# Residue swaps in a minibinder against NADH-quinone oxidoreductase subunit C

The target was bacterial NADH-quinone oxidoreductase subunit C: MEEKDILTVLREALPGAVLEEGESFGDPVVRIRPEALLPAAGLLKAEPPGYAMLLDATCVDYPDRPGRFEMVYHFFSLALNRRIRVKADLPAGRPEIASLAAMWKNAAWLEREIFDMFGVRFAGHPDLRRLFLDEGFEGHPLRKDFPLRGRQPLPSNSKQETP

The starting design was a 90-residue minibinder: SAREEFRELLREQAERGPNEFIRTMAAFFLEILEEEGYDAALEGFYRYVEYLIEEGRARSPEARRRYEERLREILEELGSPVLEEFRRRY

A model of the two together, with the target as the first chain:
């Protein structure tokens, strides 16, 4: 039996969901519609191809793009010894994407970090609350438009005298 | 054995680890161990460590510090039973 590559699997199973395909240092990179994240993750985790590991989830803020927030998921298949990066662009207004916490236990922590720093919400997350910053803190400090003059302390080991 | 020690450490740290990051990562590796076996969990642990090193080198100073902190915590809290085995395999 021929073993289909992961990009072919995604294209065939999720028509219209794969927006761009590429490669970075030999690893596939795919951009998908955000609403396709859960079905795509399910296909990745299935055996085959056995992408059992979510190595990381990160967010990049491109303030001048219609898809302002770029989510980047790094998956790894032990069986294939292969990484894949899955990207999804989220809009500036109320950015939201499905949570992966039900599929990978470490996603819960990673998603809270992104929520805290960027304000991206994760639908279905079991406990979506700020990770580093106090709940009363206003704004999201890793956004490019966060005020540089600072009206609140950033999440760091600070020796500020005033509360 | 290292195998038994790693499994027991992961179980303990998933429940009682010092912070949410360690608890979730321990649970994550324990799930791999239970579903795929010890060798897969070891390889997964190594690949995660490798990922943290590689991504930390490519980042701004602030992002690099976060990856370095994750790496330090992972090795310190989860790595001790398996580090000698990886060294011997060189």

The site combined a group of target strands, bearing Met53, Leu55, Asp56, His74, Phe76 and Arg83, with a helical region bearing Lys105, Asn106, Trp109, Arg112 and Glu113. Binder helix 2 ran from target Trp109 toward Met53, helix 3 lay across the strands, and helix 4 reached the target's acidic Asp56 and Glu113.

All structures and outcomes here are model predictions, not experimental findings. Each trial was built on, and compared with, the best design up to that point, called the current lead.

## Trial 1: Thr24Ser

Predicted binding was improved by Thr24Ser, in binder helix 2. Threonine had rested against target Trp109, whereas serine only grazed Lys105, Asn106 and Trp109. Binder Ala27 gained a contact with target Lys105, suggesting that removing threonine's branching methyl group let the helix settle differently. The swap was kept.

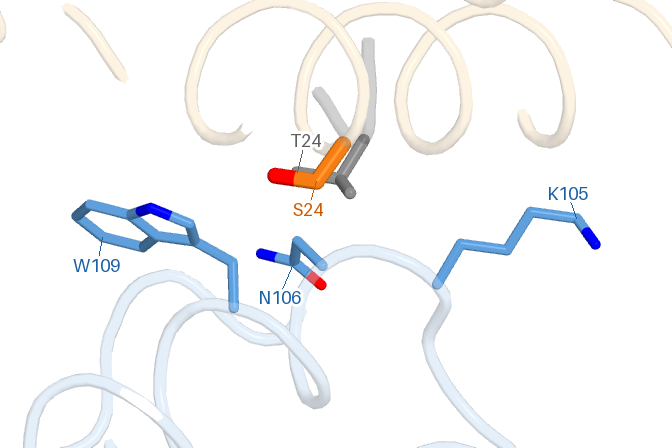
Thr24Ser beside target Lys105, Asn106 and Trp109, with the old side chain gray, the new one orange and target residues blue. Each close-up shows one of several predicted models, with close polar atoms joined by dashes; a bond that most other predictions lack is treated as absent in the text.

## Trial 2: Arg47Lys

Arg47Lys, in binder helix 3, left predicted binding unchanged. Lysine, also long and positively charged, reproduced arginine's contact with target Phe76 and its hydrogen bond to Asn81. The current lead retained arginine.

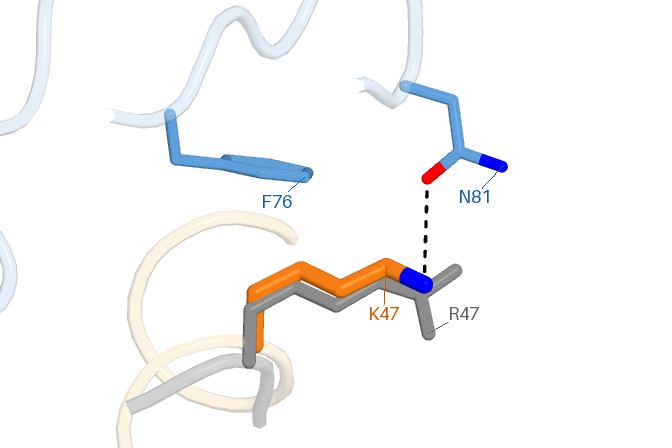
Arg47Lys with target Phe76 and Asn81.

## Trial 3: Asn19Ser

The binder loop swap Asn19Ser came out level in the prediction and was not adopted. Asparagine had only brushed target Ser158, and serine found no lasting partner, so there was apparently little to lose.

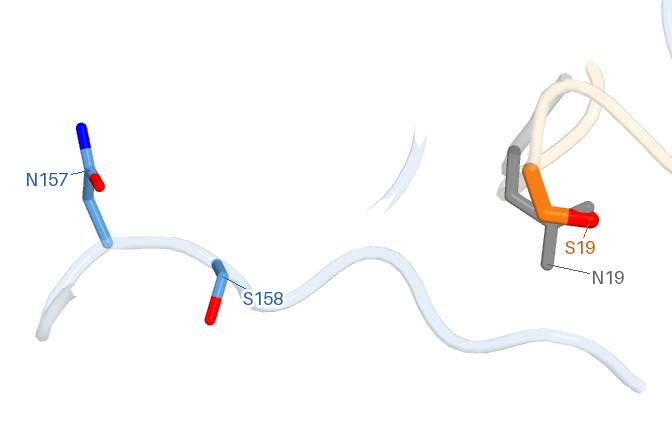
Asn19Ser near target Asn157 and Ser158.

## Trial 4: Glu36Lys

With Glu36Lys, in binder helix 2, predicted affinity rose. Glutamate had no stable target contact in the current lead, and in the starting design it had sat near the similarly negative target Glu47. Lysine formed a salt bridge with that residue. Turning a possible repulsion into an attraction probably explained the gain, and the swap was carried forward.

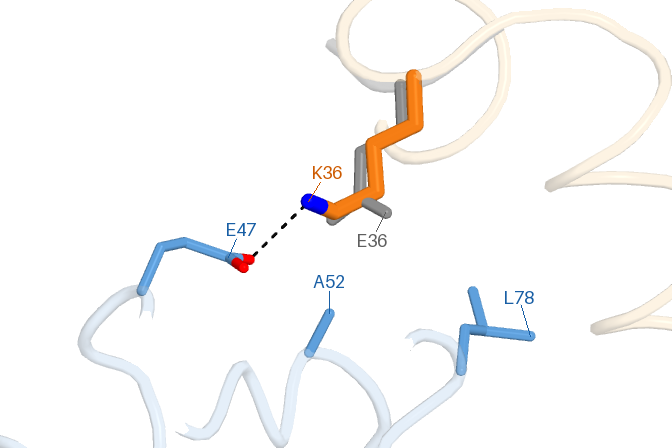
Glu36Lys with target Glu47, Ala52 and Leu78.

## Trial 5: Tyr51Ile

Tyr51Ile, in binder helix 3, was computed to be strongly unfavorable and was discarded. Tyrosine had nestled among target Leu55, Asp56, His74 and Arg83, hydrogen bonding to Asp56. Isoleucine touched the same residues but had no hydroxyl to make that bond.

The binder also shifted, and its Tyr67 lost a hydrogen bond to target Asp56. New contacts, including one between binder Glu62 and target Leu142, did not compensate. The tyrosine's reach and hydroxyl may therefore have held the wider interface in register.

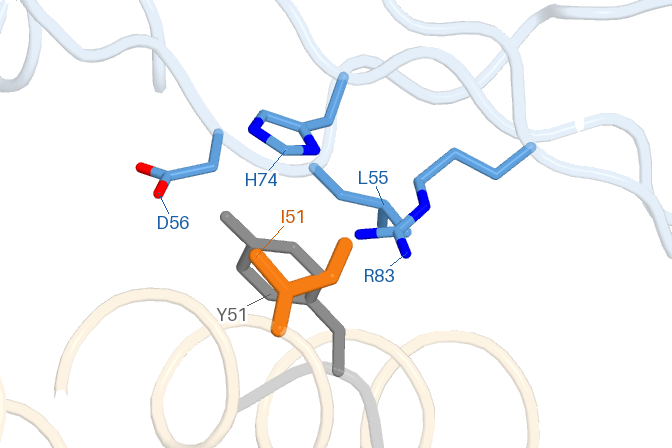
Tyr51Ile among target Leu55, Asp56, His74 and Arg83.

## Trial 6: Tyr48Gly

Predicted binding was reduced by Tyr48Gly, in binder helix 3, so tyrosine stayed. Its ring had covered target Leu55, while glycine made only faint contact with Met53 and Leu55. Lost nonpolar packing and glycine's poor helix propensity were both plausible costs, despite a new contact between binder Lys36 and target Ala52.

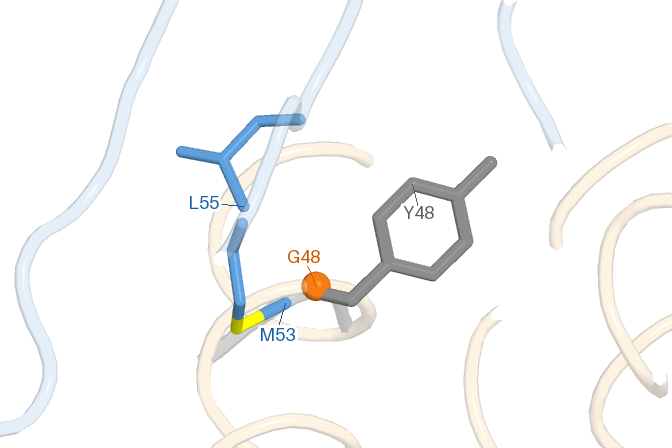
Tyr48Gly beside target Met53 and Leu55.

## Trial 7: Glu55Ser

Glu55Ser, in binder helix 3, was computed to be neutral and was not kept. Glutamate's marginal contact with target His74 disappeared, as did the contact between binder Tyr51 and target Arg83. Neither seemed essential.

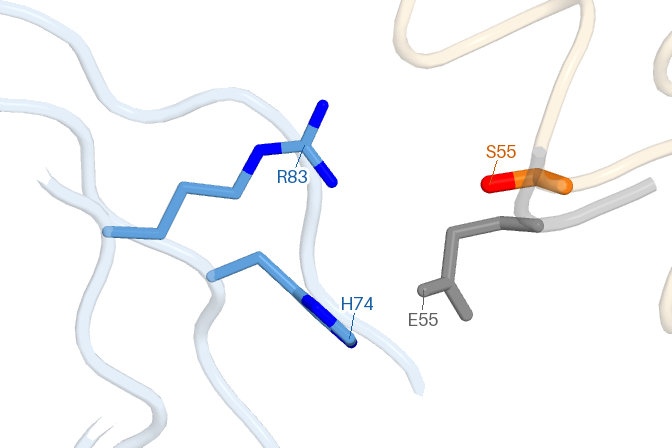
Glu55Ser near target His74 and Arg83.

## Trial 8: Ile32Pro

Ile32Pro came out behind in the prediction and was dropped. Isoleucine had leaned from binder helix 2 onto target Met53, but proline made no consistent contact, and binder Glu31 parted from target Lys105. Proline cannot donate a backbone hydrogen bond, so it may have distorted the helix as well as removing a hydrophobic contact.

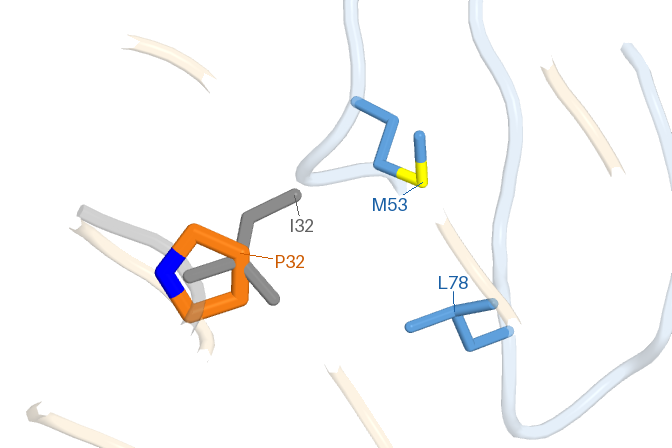
Ile32Pro with target Met53 and Leu78.

## Trial 9: Arg47Leu

Arg47Leu made the design less likely to bind, by the model, and was rejected. Leucine, like arginine, lay against target Phe76. Elsewhere, binder Ile32 lost target Met53 and binder Tyr51 lost target His74, while binder Lys36 gained target Ala52. These scattered changes offered no clear explanation.

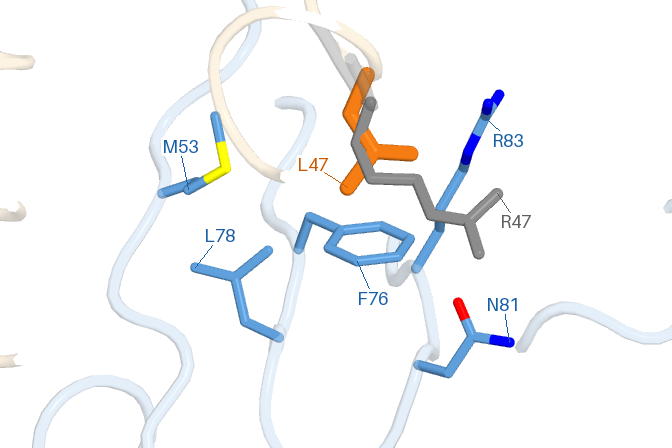
Arg47Leu with target Met53, Phe76, Leu78, Asn81 and Arg83.

## Trial 10: Phe29Val

Predicted affinity fell with Phe29Val, in binder helix 2, and the current lead stood. Phenylalanine had only skimmed target Met53, and valine had no regular target contact. Farther away, binder Tyr67 lost its hydrogen bond to target Asp56, while binder Arg66 gained a salt bridge to that aspartate. Such distant effects suggested that the ring helped position the binder's helices.

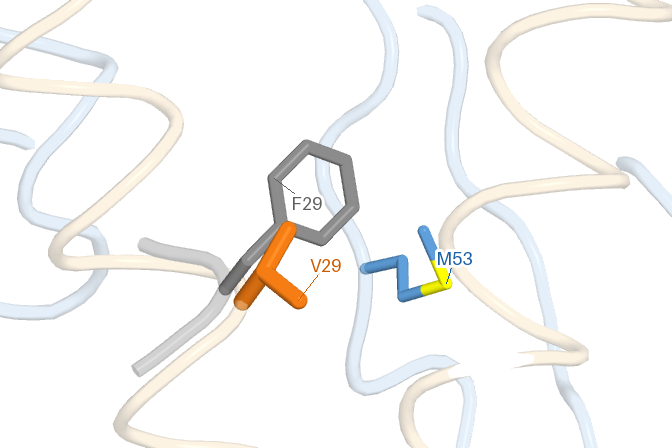
Phe29Val beside target Met53.

## Trial 11: Ala40Lys

Ala40Lys, in binder helix 3, made no appreciable difference to predicted binding. Both side chains scarcely reached target Leu78, as might be expected at an interface edge with room to spare. Alanine was retained.

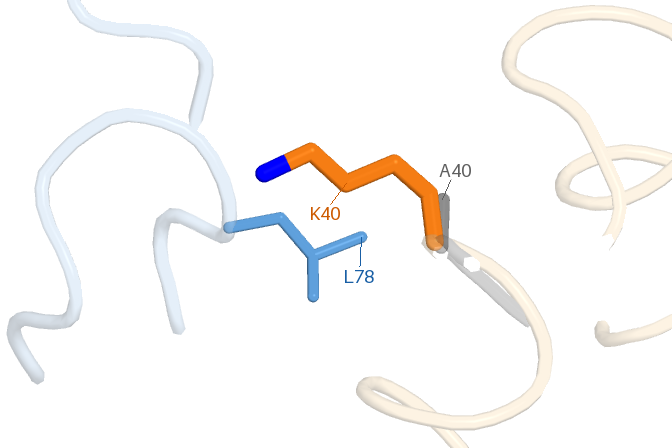
Ala40Lys near target Leu78.

## Trial 12: Phe21Tyr

Predicted affinity held steady with Phe21Tyr, in binder helix 2. Either aromatic ring sat against target Trp109, and the added hydroxyl made no hydrogen bond to the target. Phenylalanine remained.

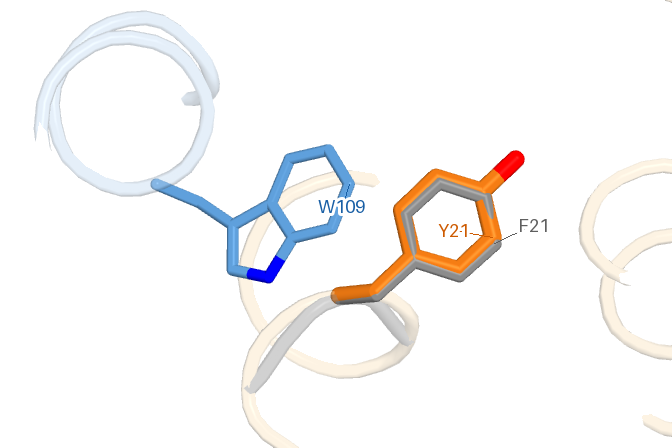
Phe21Tyr beside target Trp109.

## Trial 13: Phe28Asp + Arg59Asp + Glu73Gln

The combination Phe28Asp + Arg59Asp + Glu73Gln came out ahead in the prediction and became the current lead. In binder helix 2, Phe28 had contacted target Met53 and Asn106. Aspartate instead met target Trp104 and Lys105 and hydrogen bonded to the backbone of Lys105 and Asn106. A carboxylate suits the first turn of a helix, where backbone NH groups often lack partners.

Nearby, binder Ser24 and Phe29 gained contacts with target Lys105 and Met53, respectively, and binder Glu31 traded target Lys105 for a salt bridge with Lys45. In a binder loop, Arg59Asp removed a glancing contact with target Thr58, while position 73 in binder helix 4 had no regular target partner before or after. Asp28 was thus the likeliest contributor, but no swap was tested alone.

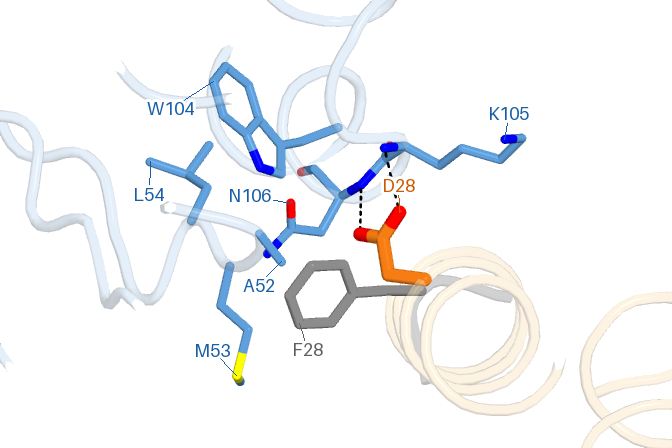
Phe28Asp with target Ala52, Met53, Leu54, Trp104, Lys105 and Asn106.

## Trial 14: Glu20Arg + Phe29Arg + Tyr51Pro

Predicted binding was sharply reduced by Glu20Arg + Phe29Arg + Tyr51Pro, and the set was discarded. The model could not place this binder reliably, leaving only the old contacts as evidence.

Binder Glu20 had touched target Trp109 and formed a salt bridge with Arg112, which arginine might repel. Phe29Arg put a charge where the binder had met the nonpolar target Met53. Tyr51Pro removed a hydrogen bond donor to target Asp56 and risked kinking binder helix 3. Their separate effects could not be determined.

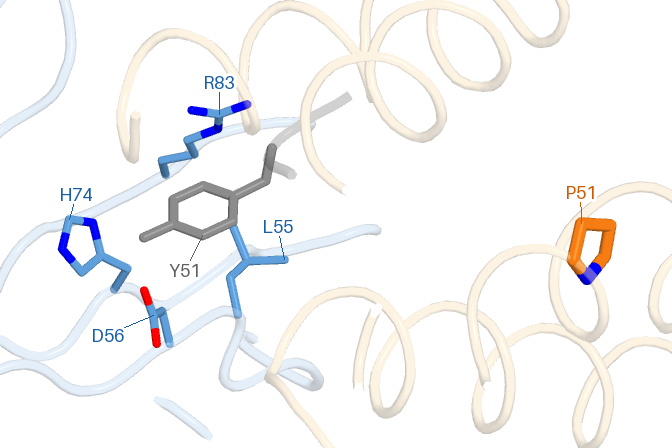
Tyr51Pro, with the variant overlaid on the earlier design's pose, beside target Leu55, Asp56, His74 and Arg83.

## Trial 15: Ser24Glu

Ser24Glu left the design about as likely to bind, by the model, so serine stayed. Glutamate preserved the contacts with target Lys105 and Asn106, reached Trp109 and hydrogen bonded to its backbone. Small size was apparently unnecessary here. Both serine and glutamate lack threonine's branch next to the backbone, which may have mattered more.

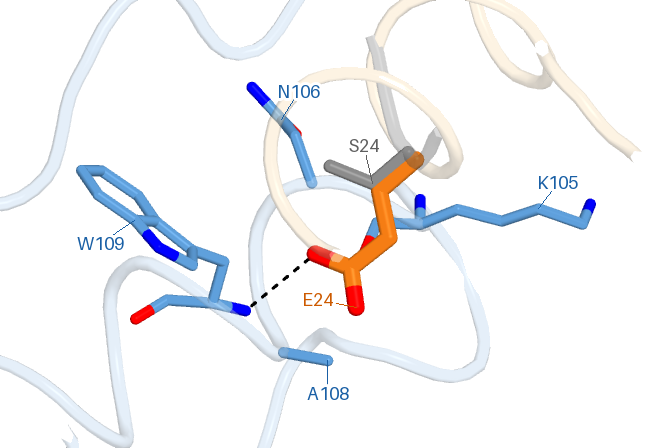
Ser24Glu with target Lys105, Asn106, Ala108 and Trp109.

## Trial 16: Arg47Tyr

Arg47Tyr finished even with the current lead in the prediction and was not adopted. Tyrosine kept the contact with target Phe76, added Leu55 and Arg83, and hydrogen bonded to Arg83 instead of Asn81. Binder Ile32 gained target Ala52, while binder Tyr51 lost target His74. Gains and losses may have cancelled.

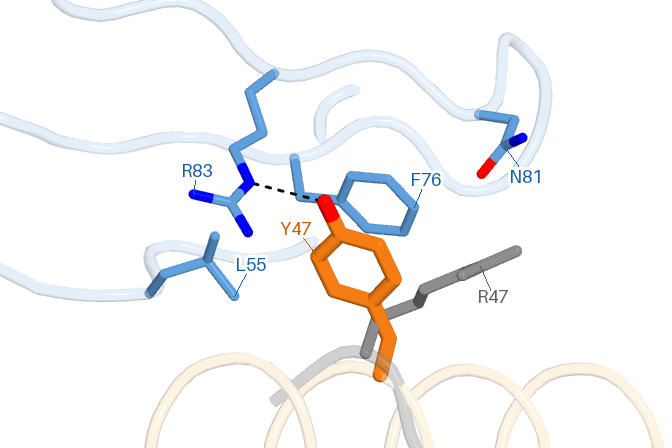
Arg47Tyr among target Leu55, Phe76, Asn81 and Arg83.

## Trial 17: Arg47Ser

Predicted binding was unchanged by Arg47Ser, and arginine remained. Serine still touched target Phe76 but lacked the hydrogen bond to Asn81, so neither that bond nor the positive charge appeared necessary. Every tolerated side chain here carried a polar group, whereas leucine did not, hinting at a preference for some polarity.

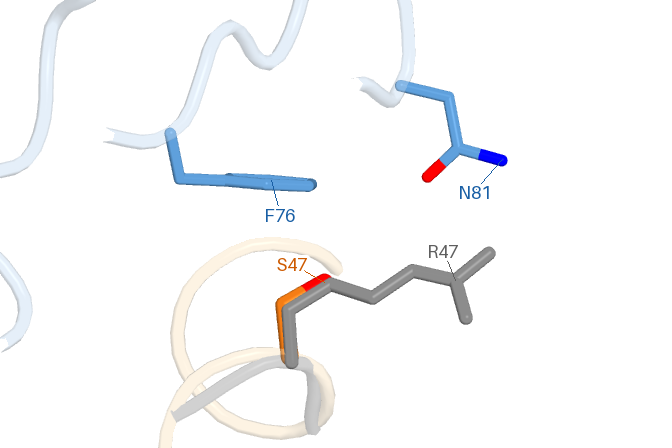
Arg47Ser beside target Phe76 and Asn81.

## The final design: Thr24Ser + Phe28Asp + Glu36Lys + Arg59Asp + Glu73Gln

The best design, from trial 13, came out far ahead of the starting design in the prediction, with a confidently modelled interface: SAREEFRELLREQAERGPNEFIRSMAADFLEILEEKGYDAALEGFYRYVEYLIEEGRADSPEARRRYEERLRQILEELGSPVLEEFRRRY

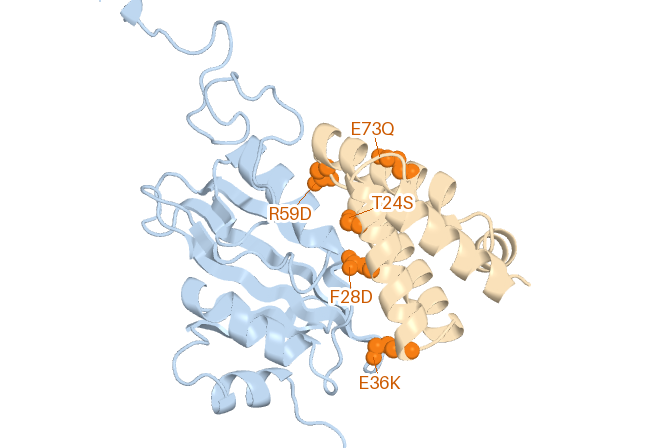
The final complex, with the target pale blue, the binder pale orange and side chains that differ from the start as orange spheres.

## What this target wants from a binder

Over the target strands, the predictions favored tyrosines at binder positions 48 and 51, the first covering target Leu55 and the second hydrogen bonding to target Asp56. Binder Tyr67 and Arg70 also engaged that aspartate, and binder Arg66 and Arg70 paired with target Glu113, although these helix 4 positions were never varied.

Along binder helix 2, the favored design had an aromatic ring at 21 for target Trp109, serine (or equally glutamate) at 24, bulky hydrophobic residues at 29 and 32 near target Met53, and a positive charge at 36 opposite target Glu47. Aspartate at 28 supplied hydrogen bond acceptors for the target backbone, though it was favored only as part of a combination.

The predictions argued against glycine or proline at the helical contact positions tested, against replacing binder Phe29 or Tyr51 with smaller branched residues, and against leucine at binder position 47. Polar alternatives at 47, and the swaps at peripheral binder positions 19, 40 and 55, were tolerated but brought no predicted gain.